# Design Review: A Three-Helix Minibinder against a DUF669 Domain Protein

The target is a DUF669 domain-containing protein from a Planctomycetota bacterium, and the binder is a minibinder of 83 residues.

Target sequence: MKLDFSTIEDSESFISIPEGTYLCRIAEVRESLTRDGSPRWSLRLEVAEGDYAGRTAAWDSLVFSERGLPRVKHVLALLGFDVTGTVELLPGDLVDLRARAQCMIEEYEDRLTGKRQRRLRVPYSGYESANGNGNGRHR

Starting binder sequence: DEEEEEEEELEELFEELAEEYSEETAKLIVKIVKLKMKIIRLIRKMNSGEVSKDEEGEAFMKIDEIEDQIDDLEFQLEEALAQ

The predicted pose of the binder on its target:
């Protein structure tokens, strides 16, 4: 049998929730190191409310390198930590904390085979405070 | 056999690249492509809907590790192409 798939759409990769901003709970934190020895915390973000509650929205990483620390500071502030001075922090301190996270599709294509996959990622500035009105004070 | 087909395609890619670039540069490009293919397989595993949360986490951490490797190789490739 000879088949021509040139006009057939690829099977869609499974994406558990649509793109959007979701109130997420940090369900899990895993520790590792980057190749240069900086700490890396891998976060599982679970949707906390709505039709998709309980689903993993995305995994994201916090990298405690010189380049990554500005993002870490930003995220910790949104989670409610006082970041004006020294912070003592363990991975468990993040578990069950909440933030709103913008989840966007990132597509990977293997140019050699044409295989494609998608996943949701949180962009660099995709986190917001969980309260929803932290910046909404206007008339 | 998906792995066997991928290795054959990588060998063909290397032969094409070695006609245009040095063998060293061609090897860098092929290694980067192979690592990107591994990321795609890991994402497919995460997307399958049939893996546990532990397995999802392991796959995500492996993707991060592979991305670190790709970054190193892309820097080396940029240097090789500048010559």
């Amino acid at each position: 049998m000879k088949l021509d798939f040139s006009t057939i759409e690829d099977s869609e990769s499974f994406i558990s929730i649509p793109e959007g901003t979701y109130l997420c709970r940090i369900a899990e934190v895993r520790e590792s190191l980057t190749r240069d020895g900086s700490p890396r915390w891998s976060l599982r973000l679970e949707v906390a409310e709505g039709d998709y509650a309980g689903r993993t929205a995305a995994w994201d990483s916090l990298v405690f390198s010189e380049r990554g620390l500005p993002r870490v500071k930003h995220v910790l502030a949104l989670l409610g930590f006082d970041v004006t001075g020294t912070v003592e922090l363990l991975p468990g301190d993040l578990v069950d904390l909440r933030a709103r996270a913008q989840c966007m599709i990132e597509e990977y294509e293997d140019r050699l085979t044409g295989k494609r996959q998608r996943r949701l990622r949180v962009p660099y500035s995709g986190y917001e405070s969980a309260n929803g009105n932290g910046n909404g004070r206007h008339r | 056999d998906e792995e066997e087909e991928e290795e054959e395609e990588l060998e063909e890619l290397f032969e094409e690249l070695a006609e245009e670039y040095s063998e060293e540069t061609a090897k860098l490009i092929v290694k980067i492509v192979k690592l990107k293919m591994k990321i795609i397989r890991l994402i497919r595993k995460m997307n399958s809907g049939e893996v546990s949360k532990d397995e999802e986490g392991e796959a995500f951490m492996k993707i991060d590790e592979i991305e670190d490797q790709i970054d190193d190789l892309e820097f080396q490739l940029e240097e090789a192409l500048a010559q």

The site is a face of target strands and nearby loops. It offers greasy and aromatic surface at Phe14, Trp59, Tyr108 and Leu112, and positive charge at Arg30, Arg35, Arg40, Lys115 and Arg119.

The starting binder met it with three helices. On helix 2, Ile39, Ile40 and Ile43 lay against target Tyr108, with Ile40 and Ile43 also reaching Gln117, while Asn47 sat near target Phe14. On helix 3, Phe60 covered target Trp59, and a run of acids (Asp54, Asp64, Glu67, Asp68 and Asp72) paired with target arginines. Helix 1 added Glu2, in a salt bridge with target Lys115, and Glu9, against target Leu112.

Every structure and every binding outcome below was computed; none was measured. Each candidate was built on the incumbent, at first the starting binder, and replaced it only if predicted to bind better.

## 1. Glu9Leu/Glu65Asp

Glu9Leu/Glu65Asp against the target: no effect predicted. The incumbent stayed. Glu9, on helix 1, had rested against target Leu112, and Leu9 made no lasting contact with the target. Asp65, on helix 3, stayed at the fringe near target Arg35 and Arg40, much as Glu65 had near Arg40. The lost contact at position 9 was probably worth little, since a greasy side chain gained nothing there.

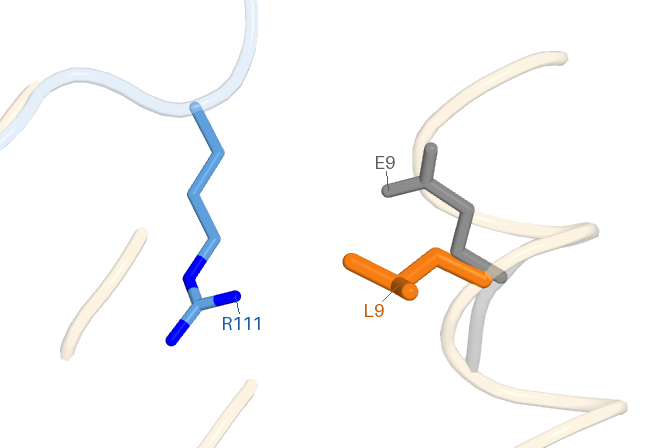
Glu9Leu near target Arg111, with the old side chain in gray, the new one in orange and the target's residues in blue. Dashes in these pictures mark polar contacts in a single prediction; some don't hold up in repeat predictions, and the text doesn't count them.

## 2. Met46Phe/Glu65Asp

Once Met46Phe/Glu65Asp was introduced, the binder became a weaker binder by prediction, and the incumbent stayed. Met46, near the end of helix 2, had only grazed target Trp59; Phe46 did not hold even that. Nearby, Ile40 lost target Glu109, and Asn47 lost its hydrogen bond to the backbone of target Arg118. Asp65 again sat loosely by target Arg40. The bulkier, stiffer Phe46 may have disturbed its neighbors, though the pair was not separated.

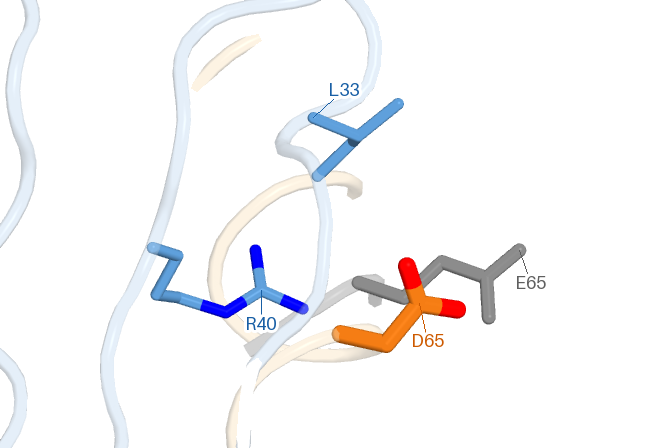
Glu65Asp beside target Leu33 and Arg40.

## 3. Glu58His/Asp72Glu

Here Glu58His/Asp72Glu kept predicted binding steady, so the incumbent stayed. Both changes were on helix 3. His58 remained a marginal neighbor of target Arg30, as Glu58 had been. Glu72 kept the salt bridge that Asp72 had made with target Arg35 and lay against it as well. The likely reason for the tie is that position 72 kept its negative charge.

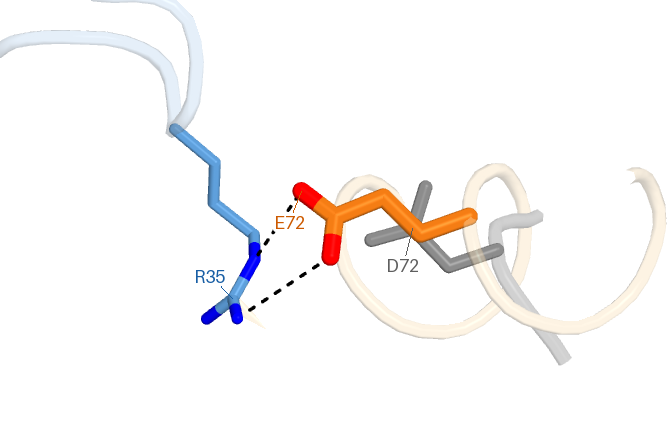
Asp72Glu beside target Arg35.

## 4. Phe60Tyr/Glu67Phe

Phe60Tyr/Glu67Phe against the target: strongly unfavorable, as predicted. The incumbent stayed. Phe60 had covered target Ser42, Trp59 and Asp60, while Glu67 had hydrogen-bonded to target Tyr108 and formed a salt bridge with target Arg119. The model gave no trustworthy placement for the candidate, so its new contacts cannot be read. Phe67 could not have kept the charge pairing, which may have contributed, but the two mutations were not tested apart.

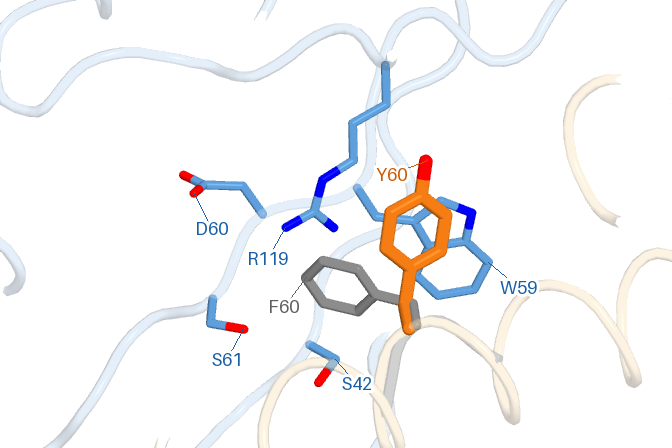
Phe60Tyr near target Ser42, Trp59 and Asp60.

## 5. Glu6Lys/Asn47Arg

With Glu6Lys/Asn47Arg introduced, the binder was predicted to be a weaker binder, and the incumbent stayed. Lys6, on helix 1, gained a salt bridge with target Asp110. At the end of helix 2, Asn47 had touched target Phe14 and hydrogen-bonded to target Gln117 and the backbone of target Arg118. Arg47 gave these up for target Glu9, Ser13 and the backbone of Asp10. Phe60 also lost target Ser42 and Asp60. The new polar contacts apparently did not repay the lost ones.

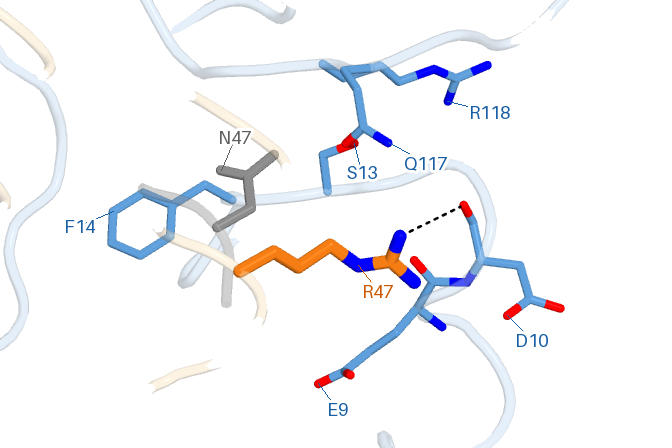
Asn47Arg with target Glu9, Asp10 and Ser13 among the residues drawn.

## 6. Glu58Gly/Met61Val

Here Glu58Gly/Met61Val lowered predicted binding, and the incumbent stayed. Both positions are on helix 3 near target Arg30. Gly58 still only grazed that arginine, and Val61 still lay against it as Met61 had. The contacts therefore do not account for the loss. Glycine tends to loosen a helix, which is one possible cause, but it was not isolated from the shorter Val61.

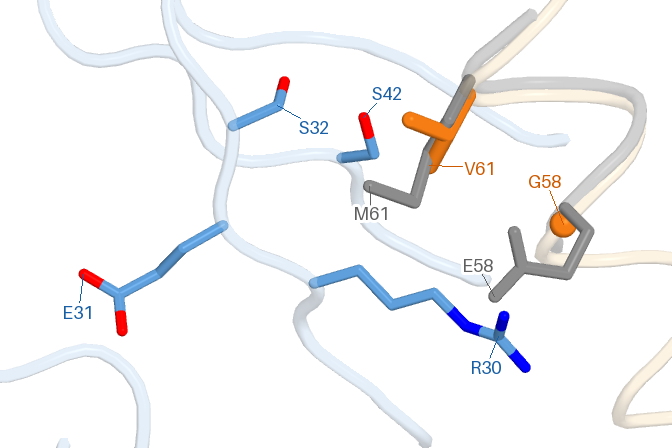
Met61Val and Glu58Gly near target Arg30, Glu31, Ser32 and Ser42.

## 7. Ile43Tyr/Arg44Ala

Ile43Tyr/Arg44Ala against the target: strongly unfavorable by prediction. The incumbent stayed. On helix 2, Ile43 had been in contact with target Tyr108, Gln117 and Arg119. Its neighbor Arg44 had lain along target Gln117, though uncomfortably close to the like charge of target Lys115. The candidate's pose was too uncertain to show what replaced these contacts. Tyr43 may have been too large for the space that Ile43 filled, but Arg44Ala changed at the same time.

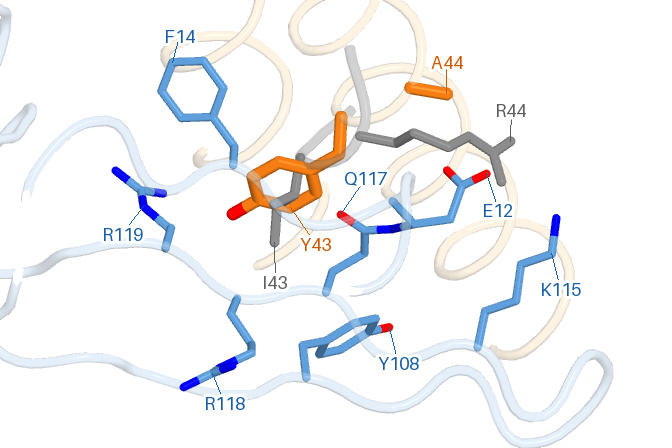
Ile43Tyr and Arg44Ala near target Tyr108, Lys115, Gln117 and Arg119.

## 8. Ile40Val/Asp54Ala

Once Ile40Val/Asp54Ala was introduced, the binder was predicted to be neither a tighter nor a weaker binder, and the incumbent stayed. Ile40, on helix 2, had touched target Tyr108, Glu109, Asp110 and Gln117; Val40 kept only Asp110. On helix 3, Ala54 lost the salt bridge to target Arg30 but kept the hydrogen bond made by its own backbone. Binder Val33 gained contact with target Arg111. Valine keeps the greasy, branched character of isoleucine, which may be why the trimming was tolerated.

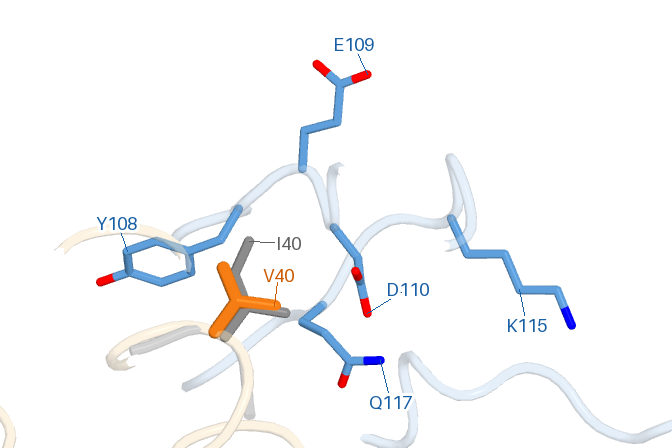
Ile40Val near target Tyr108, Glu109, Asp110 and Gln117.

## 9. Glu2Gln/Arg44Lys

Here Glu2Gln/Arg44Lys kept predicted binding steady, leaving the incumbent in place. Gln2, on helix 1, lost the salt bridge that Glu2 had made with target Lys115. Lys44, on helix 2, kept the contact with target Gln117, and the close approach to Lys115 was no longer seen. Binder Val33 also gained target Leu112. The salt bridge at position 2 seems to have been dispensable in this setting, perhaps because these other changes offset it.

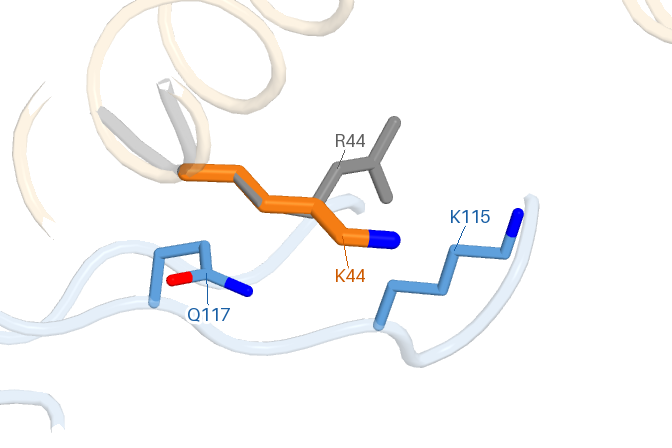
Arg44Lys near target Lys115 and Gln117.

## 10. Ile43Tyr/Asp72Arg

Ile43Tyr/Asp72Arg against the target: strongly unfavorable in the prediction. The incumbent stayed. This candidate again replaced Ile43, which touched target Tyr108, Gln117 and Arg119, and it also reversed the charge at position 72, where Asp72 had paired with target Arg35. No pose could be relied on. Arg72 would be expected to repel Arg35, and Tyr43 had now appeared in two failed candidates with different partners, though never alone.

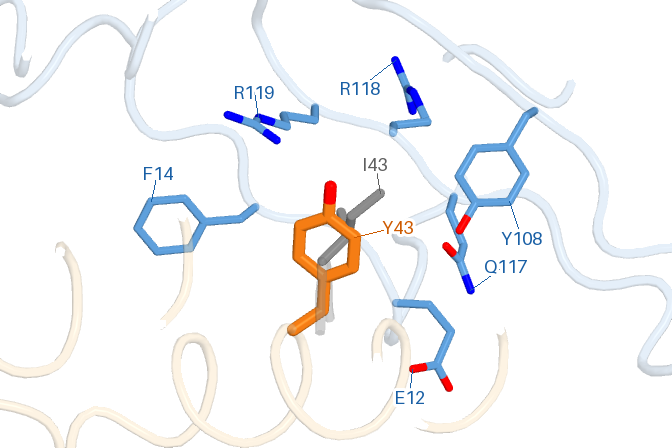
Ile43Tyr near target Tyr108, Gln117 and Arg119.

## 11. Ile39Met/Ile43Ala

With Ile39Met/Ile43Ala introduced, the binder became a much weaker binder by prediction, and the incumbent stayed. Ile39 had lain against target Tyr108, and Ile43 against target Tyr108, Gln117 and Arg119. The new pose was again too doubtful to read. Ala43 is much smaller than isoleucine and probably left greasy surface uncovered. The share owed to Met39 is unknown.

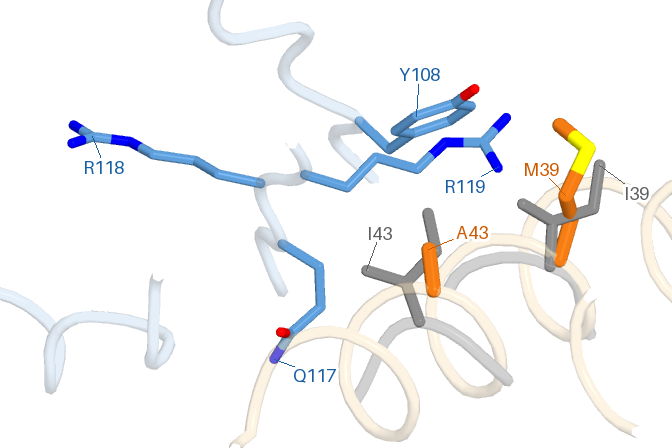
Ile43Ala and Ile39Met near target Tyr108, Gln117 and Arg119.

## 12. Ile40Leu/Gly57Glu

Here Ile40Leu/Gly57Glu was predicted to lower binding sharply, and the incumbent stayed. Ile40 had touched target Tyr108, Glu109, Asp110 and Gln117, while Gly57, on helix 3, had only skimmed target Arg30 and Trp59. The candidate had no dependable pose, so the contacts offer no explanation. Leucine is close to isoleucine in size and greasiness, which leaves Glu57 under some suspicion, but nothing here separates the two.

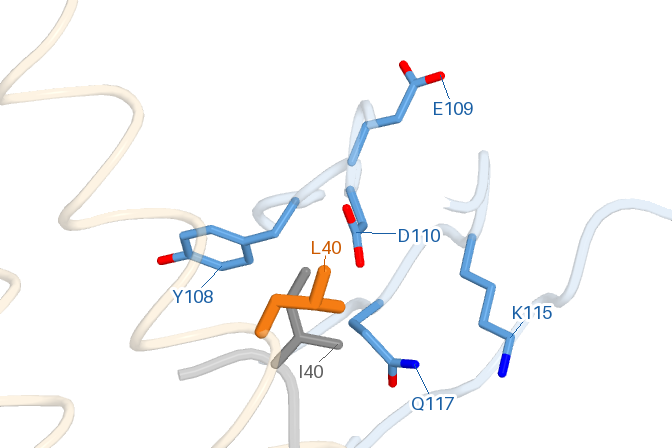
Ile40Leu near target Tyr108, Glu109, Asp110 and Gln117.

## 13. Arg44Lys/Met46Leu

Arg44Lys/Met46Leu against the target: unfavorable, as predicted. The incumbent stayed. This time Lys44 lost target Gln117, and Leu46 moved from the edge of target Trp59 onto target Phe14. Glu56 gained a hydrogen bond to target Trp59, but Ile43 lost target Arg119, Asn47 lost the backbone of target Arg118, and Phe60 exchanged target Ser42 for Phe14. The new greasy contact at position 46 seems not to have made up for those losses.

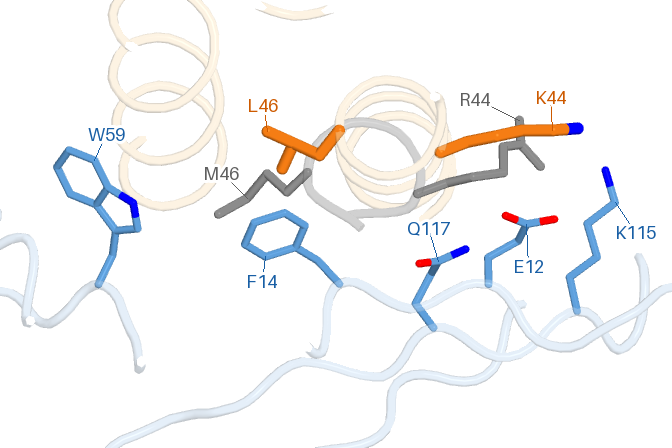
Arg44Lys and Met46Leu near target Phe14, Trp59, Lys115 and Gln117.

## 14. Lys53Arg/Gly57Phe

Once Lys53Arg/Gly57Phe was introduced, the binder became a tighter binder by prediction, and this candidate became the incumbent. Gly57, with no side chain to offer, had skimmed the target. Phe57 lay across target Glu28, Arg30, Ser42 and Leu43, and Met46 now settled against target Trp59. Arg53 lost the backbone hydrogen bond to target Arg30 that Lys53 had made, and Asp54 lost its own. The broad aromatic surface of Phe57 is the likelier source of the gain, though Arg53 came with it.

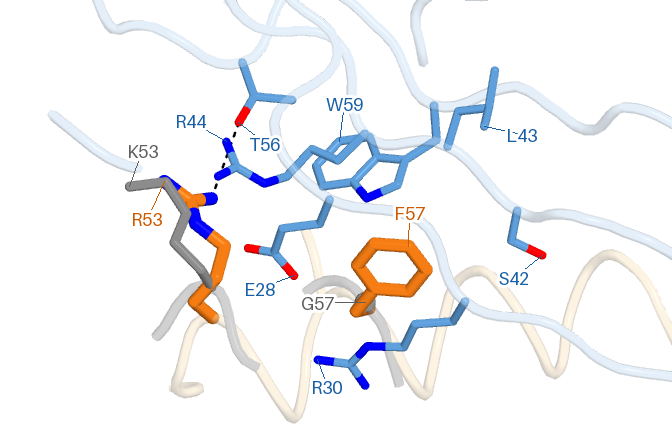
Gly57Phe and Lys53Arg with target Glu28, Arg30, Ser42 and Leu43 among the residues drawn.

## 15. Leu13Tyr/Asn47Tyr

Here Leu13Tyr/Asn47Tyr raised predicted binding, and the candidate became the new incumbent, keeping Arg53 and Phe57. On helix 1, Leu13 had made no firm contact; Tyr13 reached target Leu112. On helix 2, Asn47 had hydrogen-bonded to target Gln117 and the backbone of Arg118. Tyr47 instead touched target Ser13, Phe14, Ile15, Trp59 and Arg119, and hydrogen-bonded to the backbone of target Leu120. A large aromatic side chain that can also hydrogen-bond seems well suited to this mixed surface, although the two tyrosines were not tested apart.

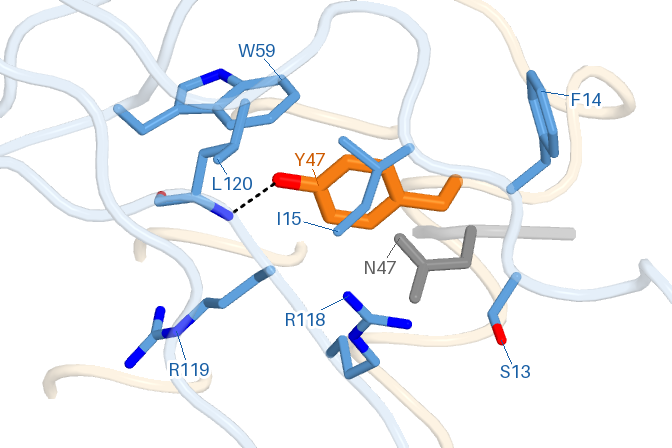
Asn47Tyr with target Phe14, Ile15, Trp59 and Leu120 among the residues drawn.

## 16. Phe14Tyr/Met46Phe

Phe14Tyr/Met46Phe against the target: strongly unfavorable by prediction. The incumbent stayed. Binder residue 14, on helix 1, made no steady target contact before or after. Met46 had rested on target Trp59; Phe46 shifted to target Phe14. Tyr47 then lost target Ile15 and Trp59, and Glu6 lost its salt bridge with target Lys115. New polar contacts from Arg53, Glu65 and Glu67 did not rescue the candidate. Phe46 may have crowded Tyr47, but the effect of Tyr14 within the binder is unknown.

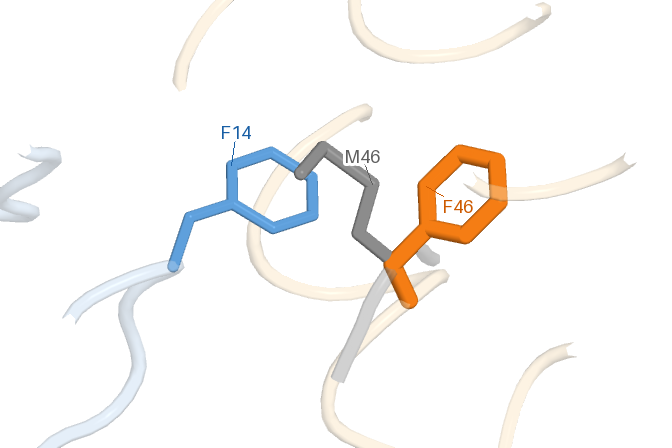
Met46Phe beside target Phe14.

## 17. Tyr47Phe/Ser48Val

With Tyr47Phe/Ser48Val introduced, the binder was predicted to be a much weaker binder, and the incumbent stayed. Phe47 kept target Phe14 but lost Ser13, Ile15, Trp59, Arg119 and the hydrogen bond to the backbone of Leu120. In the loop that follows, Val48 gained target Phe14. Glu6 also lost target Lys115, and Arg44 lost target Gln117. Phenylalanine lacks the hydroxyl needed for tyrosine's hydrogen bond, a plausible part of the loss, with Val48 as a possible contributor.

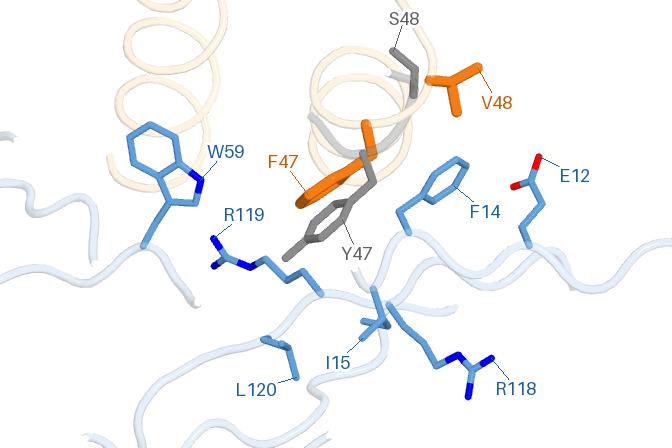
Tyr47Phe and Ser48Val with target Phe14, Ile15, Trp59 and Leu120 among the residues drawn.

## 18. Tyr47Arg/Asp68Met

Here Tyr47Arg/Asp68Met lowered predicted binding, and the incumbent stayed. Arg47 kept only target Phe14 from the wide footprint of Tyr47. On helix 3, Asp68 had formed a salt bridge with target Arg40 and a hydrogen bond to the backbone of target Arg35; Met68 touched target Thr34 instead. Met46 also lost target Trp59. Met68 removed a negative charge from a strongly basic patch, which probably hurt, but the two mutations share the result.

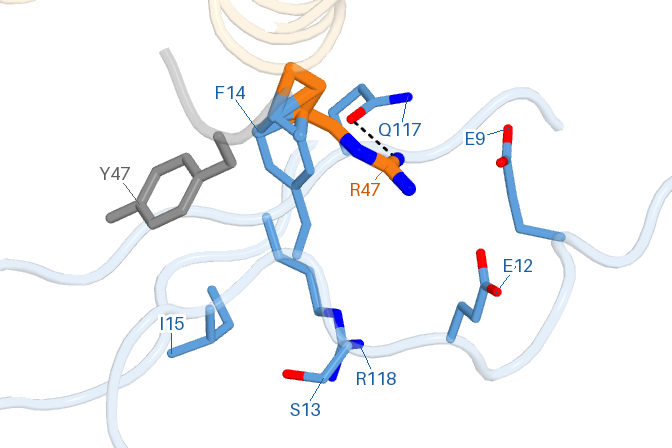
Tyr47Arg near target Phe14, Ile15, Gln117 and Arg118.

## The Final Design

The best design overall was the Leu13Tyr/Asn47Tyr candidate, which also carried Lys53Arg/Gly57Phe. It was predicted to bind better than the starting binder, with a confidently modelled interface.

Final binder sequence: DEEEEEEEELEEYFEELAEEYSEETAKLIVKIVKLKMKIIRLIRKMYSGEVSRDEEFEAFMKIDEIEDQIDDLEFQLEEALAQ

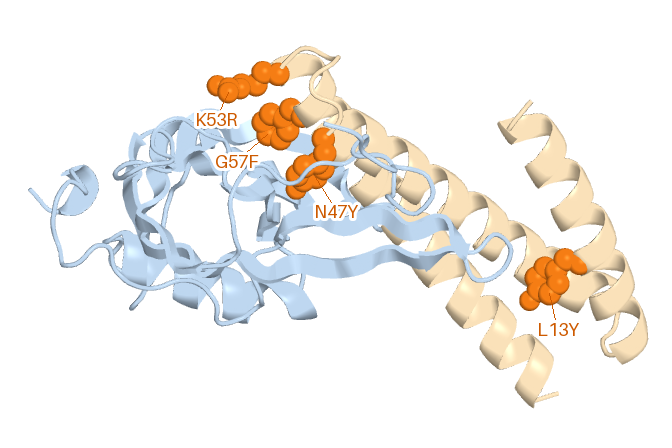
The whole final complex, with the target in pale blue, the binder in pale orange and the side chains that differ from the start shown as orange spheres.

## What This Target Wants from a Binder

The predictions favored a greasy center on helix 2. Position 43 is best left as isoleucine: tyrosine and alanine appeared only in candidates that failed badly, though always with a partner. Position 40 tolerated valine, while leucine was seen only alongside Glu57 in a failure. At position 46, methionine is the safe choice, since phenylalanine and leucine appeared only in weaker candidates.

Aromatic side chains were favored at two further places. Phe57 covered target surface that glycine had left open, and Tyr47 joined target Phe14, Ile15 and Trp59 while hydrogen-bonding to the Leu120 backbone. Arginine or phenylalanine at position 47 came with weaker predicted binding, though never alone. Tyr13 is a reasonable companion whose own share is unproven.

Helix 3 should stay acidic where it faces target Arg35, Arg40 and Arg119, through Asp64, Glu67, Asp68 and an acid at position 72. Glutamate served as well as aspartate at 72, whereas arginine there, or loss of the acid at 67 or 68, came only in weaker candidates. Not every charge mattered equally: losing the salt bridges at positions 2 and 54 was tolerated in the pairs tried. Phe60 and Met61 are best kept, since their replacements appeared only in weaker pairs.

What to avoid, then, is resizing Ile43, crowding position 46, reducing Tyr47's contacts, or stripping negative charge from the helix 3 face. Testing the paired mutations singly would settle most of the remaining doubt.